The target was an endonuclease domain-containing protein from Pasteurellaceae.

Target sequence: MRKKESPRLKKFAKKLRNEMTQEEYLLWQEIRRRQINGVRFLRQKVIGNYIVDFVSLEKKLIIELDGSQHSEQIEYDNKRTSFLKQQGFQVVRFWNSEVVYEMDMVLEILWNLTTTEE

Starting nanobody, numbered sequentially along the chain: QLQLVESGGGLVQAGGSLRLSCTASGSGVIMGWFRQGPGKEREFVASIGVRGGRTYYVDSVKGRFTISRDNAKNTLYLQMNSLKSEDTAVYYCAALTLVDGRPPFHWGKGTRVTVSS

All structures and binding outcomes described here were computed, not measured.

The first variant combined G49->K and L98->Y in the nanobody, and was predicted to diminish binding. G49 had only grazed target N112, while L98 had rested against target Q90, V92 and L113. Both replacements were larger and may have crowded the interface, but the variant could not be placed reliably on the target. The starting nanobody remained the working design.

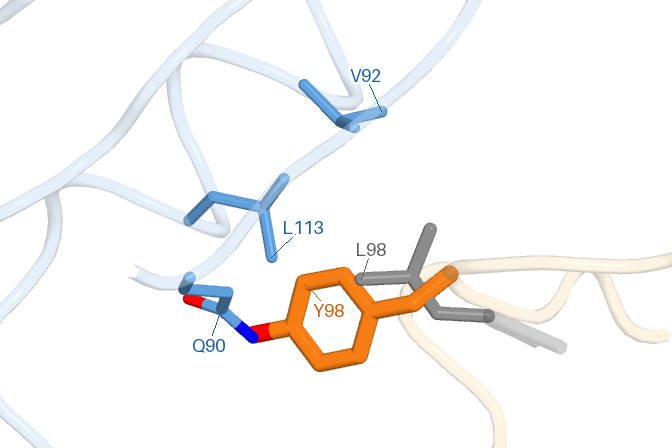
L98->Y laid onto the earlier pose, with the old side chain in gray, the new one in orange, and target Q90, V92 and L113 in blue. These views use one predicted model apiece and draw its polar contacts as dashes; only those that persist from model to model count as bonds in the text.

Pairing G49->H with D100->H had a negative predicted effect. Like G49, D100 had made only glancing contact, in its case with target N78, T81, K85 and R93. Such light contacts did little to explain the result, and the positions of the histidines were uncertain.

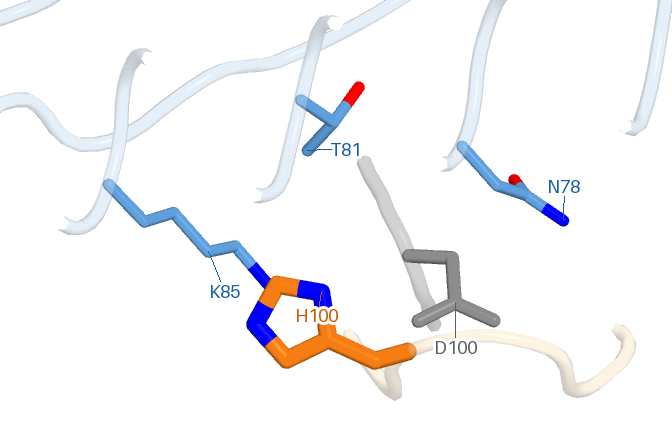
D100->H superimposed on the earlier pose, near target N78, T81 and K85.

With I30->L and G49->Y, predicted affinity decreased. I30 had lain against target E108 and I109, and leucine offered the same hydrophobic character with different branching. No dependable binding geometry emerged. Every bulky replacement for G49 had now accompanied a loss, suggesting limited room near target N112, though none had been tested alone.

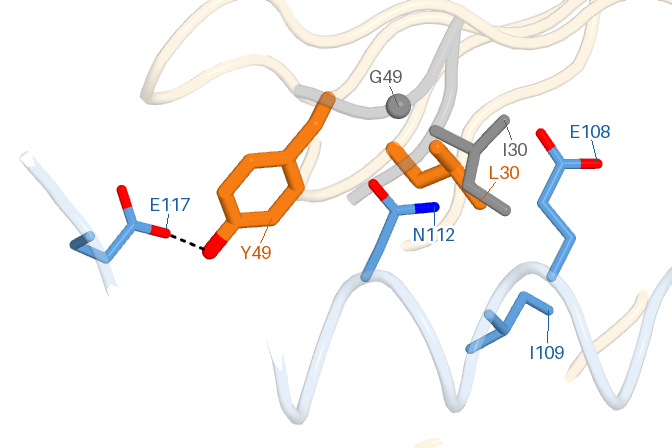
I30->L and G49->Y beside target E108, I109, N112 and E117.

The combination of V50->T, R51->K and D100->L was predicted to be deleterious. The V50 backbone had hydrogen-bonded to target N112, while R51 had bonded to the backbone of target T115 and formed a salt bridge with target E117. Lysine kept the charge but lacked arginine's broad hydrogen-bonding group. That may have mattered, but the new contacts were unresolved and either other substitution could have contributed.

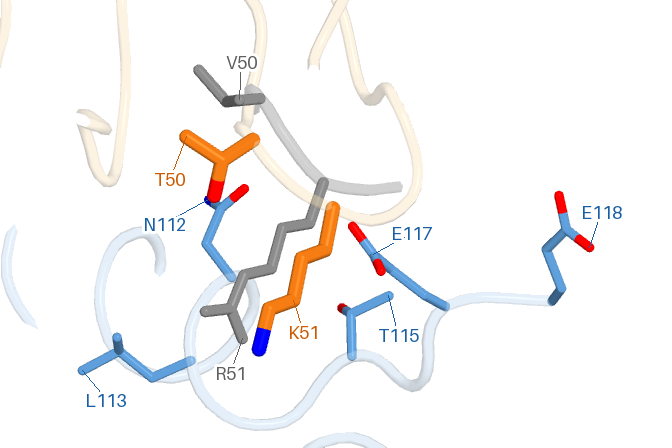
R51->K and V50->T with target N112, L113, T115 and E117.

Next came Y56->N, D100->L and F105->R, together predicted to diminish binding. Y56 had touched and hydrogen-bonded to target E108, and F105 had leaned on target M105. The modelled complex was unreliable, but shortening one aromatic side chain and exchanging the other for a charged one plausibly weakened the fit to this target helix.

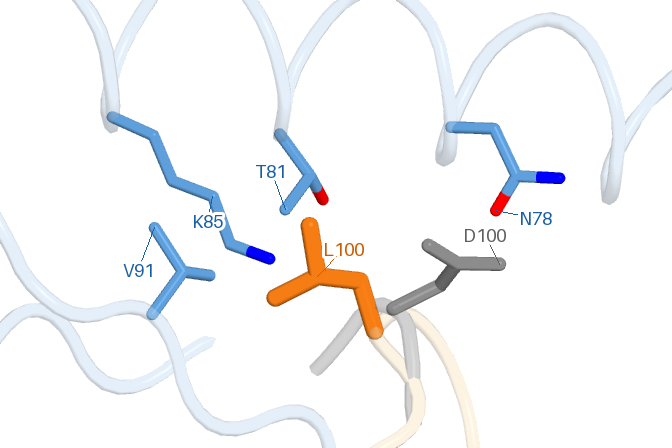
D100->L overlaid on the earlier pose, near target N78, T81, K85 and V91.

For L98->Q alone, the predicted effect was negative. The leucine's neighbours had included the nonpolar target residues V92 and L113. Although glutamine's placement was uncertain, its amide is costly to bury without hydrogen-bond partners, so this patch probably suited a hydrophobic side chain better.

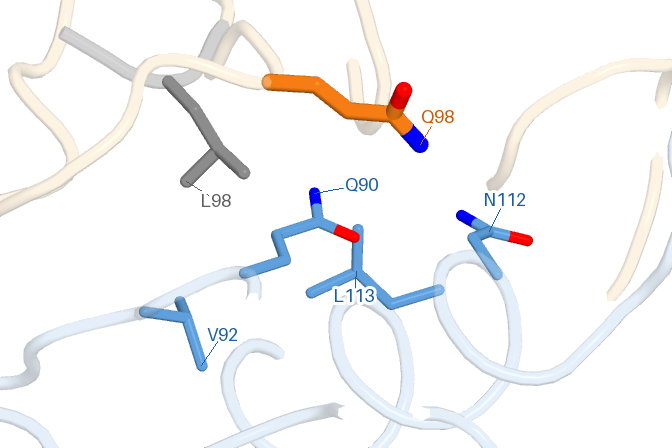
L98->Q among target Q90, V92, N112 and L113.

Predicted affinity also decreased with I30->D. This put a negative charge where isoleucine had met the target's acidic E108 and hydrophobic I109. Charge repulsion and lost nonpolar contact were both likely causes, though there was no trustworthy structure to check them against.

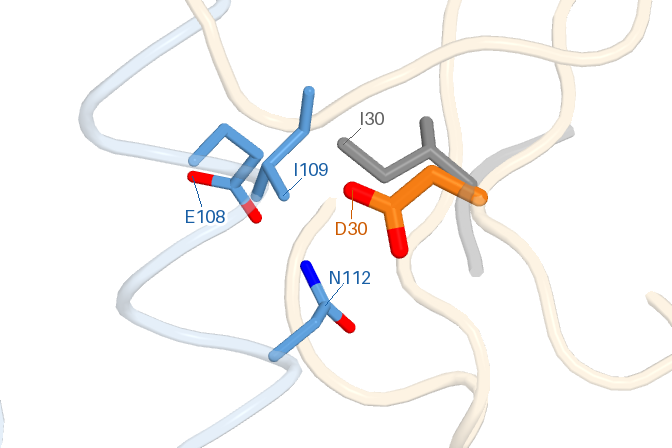
I30->D placed on the earlier pose, beside target E108, I109 and N112.

A variant carrying R54->F and G101->Y was predicted to be deleterious. R54 had formed a salt bridge with target E108 and lain against W111, while G101 had made a backbone-to-backbone hydrogen bond with R93 on a target strand. Phenylalanine could not supply the salt bridge, and tyrosine may have obstructed the close approach that glycine allowed. How the variant would sit remained unclear.

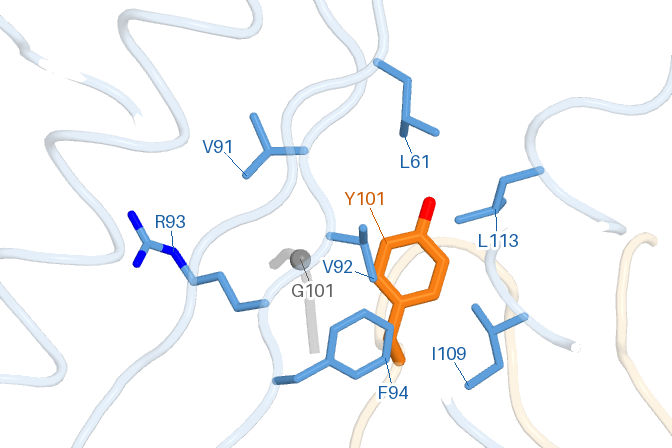
G101->Y laid over the earlier pose, with target residues including V91, V92, R93 and F94.

R54->N together with P103->W was predicted to diminish binding. The charge facing target E108 was again removed, and a large indole replaced the compact proline that had nestled against target F94 and I109. Either change could have been responsible, and no convincing bound arrangement was found.

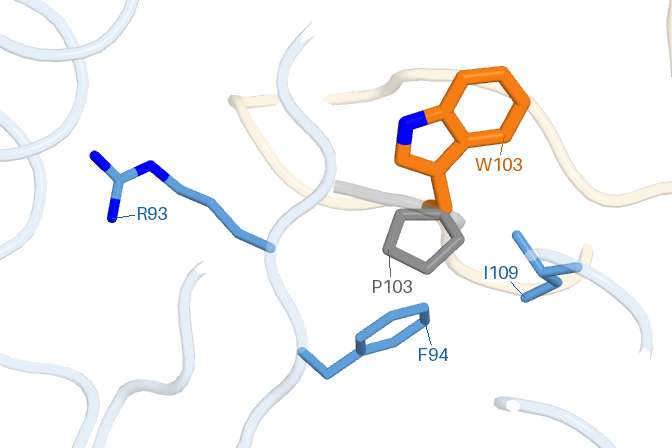
P103->W superimposed on the earlier pose, next to target R93, F94 and I109.

The single substitution G52->S was predicted to boost binding. Glycine had only brushed target T115, whereas S52 hydrogen-bonded through its backbone to target N112. Binder V29 also gained a backbone hydrogen bond to N112, and binder R51 came to rest against it while losing its bond to the T115 backbone. Serine is less flexible than glycine and may have steadied the loop against the target helix. This variant became the working design.

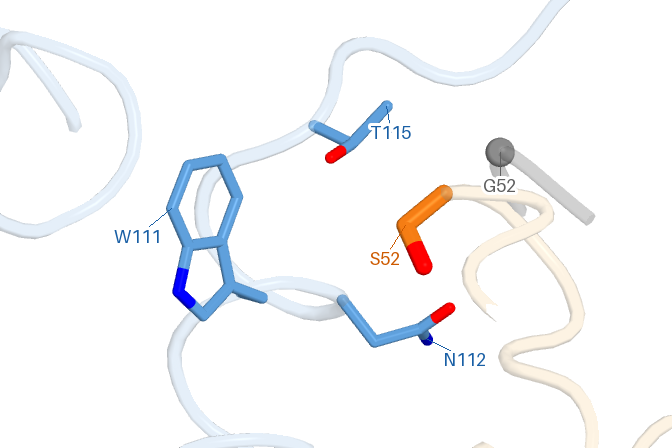
G52->S with target W111, N112 and T115.

At the same position, S52->I had a negative predicted effect. The variant could not be positioned with confidence, leaving the fate of the backbone bond to target N112 unknown. Isoleucine also restricts the backbone, so rigidity alone seemed insufficient, and serine's small size or polarity probably mattered. S52 was kept.

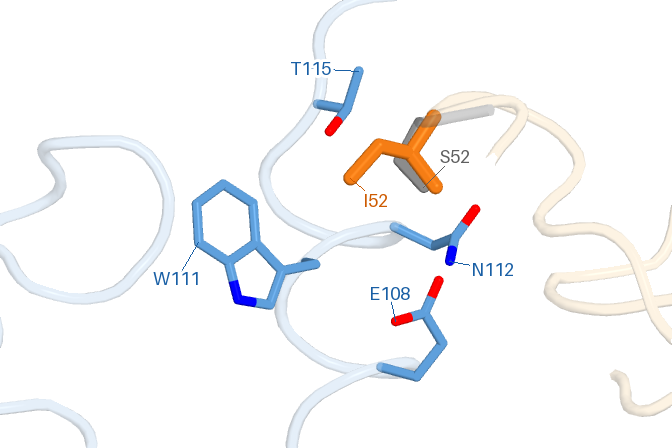
S52->I alongside target E108, W111, N112 and T115.

With V29->I, predicted affinity increased. Isoleucine touched the same target residues as valine, I109, N112 and L113, although the backbone hydrogen bond to N112 disappeared. Nearby, binder S52 gained a hydrogen bond to N112, and binder R51 no longer lay against it. The extra carbon may have filled this partly hydrophobic surface more fully. I29 joined S52 in the working design.

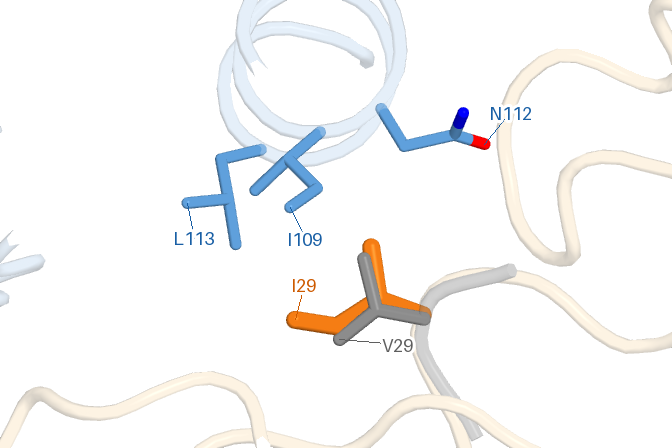
V29->I against target I109, N112 and L113.

Combining R51->N with L98->P was predicted to be strongly deleterious. R51 had contacted target T115 and paired with E117, while L98 had covered target Q90 and V92. The new contacts could not be established, but short, neutral asparagine could not replace the salt bridge, and proline may have both reduced hydrophobic contact and distorted its loop.

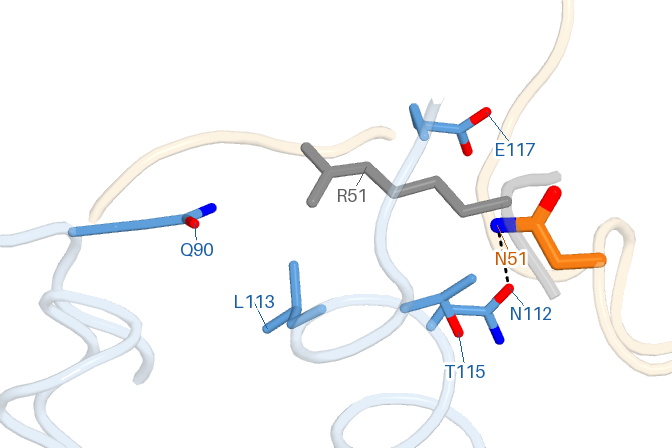
R51->N with target Q90, N112, L113, T115 and E117.

On its own, R102->L made predicted affinity decrease sharply. The arginine had lain along target D66, R93 and W95, forming a salt bridge with D66 and a hydrogen bond to the R93 backbone. Leucine's side chain could make neither bond, and the variant had no well-defined placement. Those polar interactions apparently outweighed any repulsion between binder R102 and target R93.

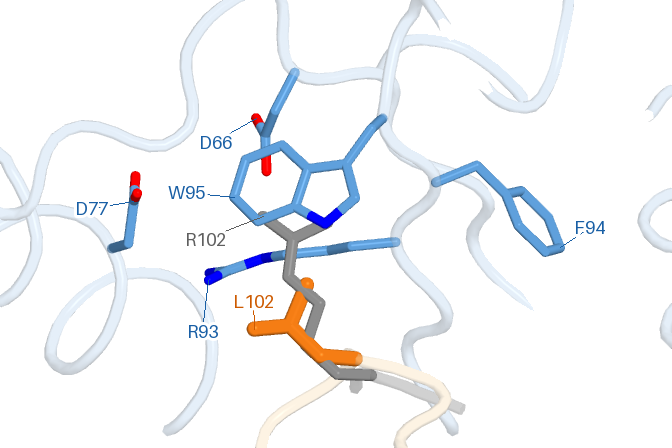
R102->L near target D66, D77, R93, F94 and W95.

For R54->G with R102->W, the predicted effect was negative. Tryptophan kept contact with target D66, R93 and W95 and added F94, but lacked arginine's salt bridge and hydrogen bond. G54 gave up target E108 and W111. Elsewhere, binder R51 and Y56 lost hydrogen bonds to target N112 and E108 respectively, and binder L96 lost touch with target M105. The extra aromatic contact seemingly could not offset these losses, though neither substitution could be singled out.

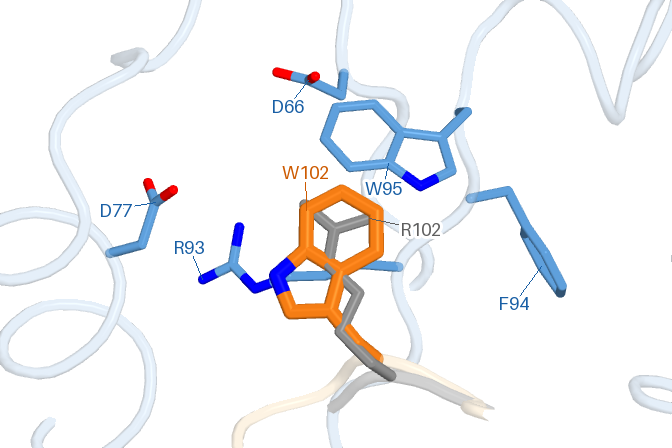
R102->W among target D66, D77, R93, F94 and W95.

The pair R102->Y and F105->W was predicted to be beneficial. Tyrosine stayed against target D66, R93 and W95, exchanged the D66 salt bridge for a hydrogen bond, and removed the like charge near R93, though the bond to the R93 backbone was lost. W105 met target M105 as phenylalanine had. Keeping a polar link to D66 may have distinguished tyrosine from leucine and tryptophan, but the gain could also have come from the larger ring at 105. Both substitutions entered the working design.

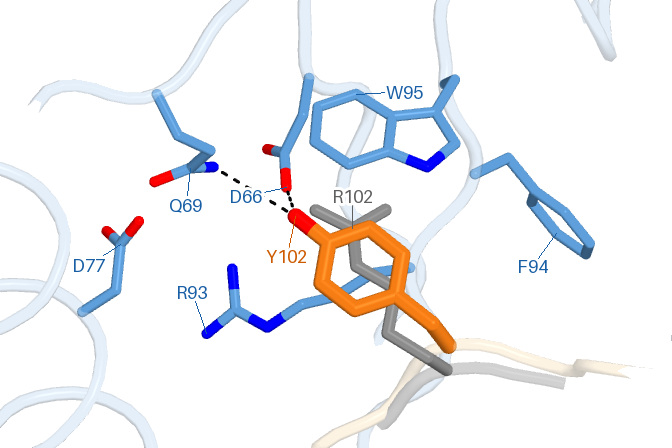
R102->Y with target residues including D66, Q69, R93 and W95.

Together, G28->A, Y102->R and P104->K were predicted to boost binding. The restored arginine regained its salt bridge with target D66, along with its proximity to the positive R93. Binder positions 28 and 104 had no consistent target contact before or after, so any effect there was probably indirect. Binder I30 shifted from target I109 to M105, binder R51 gained a hydrogen bond to the target N112 backbone, and binder S52 gained one to target E108. Meanwhile, binder I29 lost contact with target L113, and binder V50 lost its backbone bond to N112. The benefit could not be assigned to one substitution, and all three were carried forward.

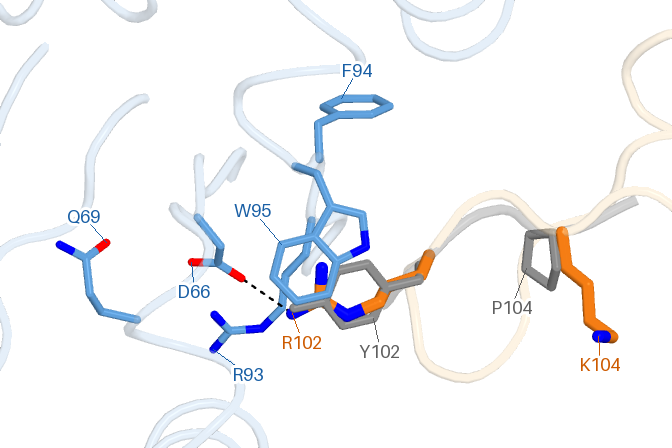
Y102->R and P104->K with target D66, Q69, R93, F94 and W95.

That variant was the best of the series, with a confidently modelled interface and far better predicted binding than the starting nanobody. It differed from the start by G28->A, V29->I, G52->S, P104->K and F105->W.

Final sequence: QLQLVESGGGLVQAGGSLRLSCTASGSAIIMGWFRQGPGKEREFVASIGVRSGRTYYVDSVKGRFTISRDNAKNTLYLQMNSLKSEDTAVYYCAALTLVDGRPKWHWGKGTRVTVSS

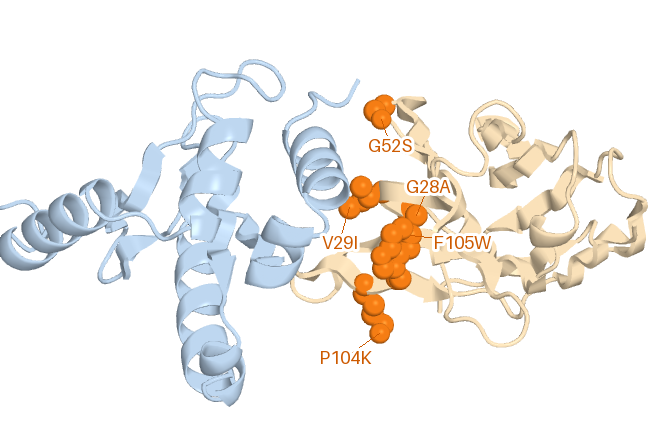
The whole final complex, with the target in pale blue, the binder in pale orange, and side chains that differ from the start as orange spheres.

Overall, the predictions favored a binder that covered the target's hydrophobic helix and strand surface while pairing with the acidic residues around it. Aliphatic side chains at binder positions 29, 30, 96 and 98, together with P103, covered target V92, F94, M105, I109 and L113. Single substitutions supported isoleucine over valine at 29, isoleucine over aspartate at 30, and leucine over glutamine at 98. Binder G101 added a backbone hydrogen bond to the target strand at R93.

Around that core, the favored design had arginines at 51, 54 and 102, facing target E117, E108 and D66 respectively. The evidence was clearest at 102, which appeared to need a side chain able to bond with D66, either arginine or, in the company of W105, tyrosine. At 52, small, polar serine did better than glycine or isoleucine.

The predictions argued against an acid at 30, a polar amide at 98 and, most strongly, leucine at 102. Bulky residues at 49, 101 or 103 and the loss of R51 or R54 also looked best avoided, although those changes were seen only in combination with others.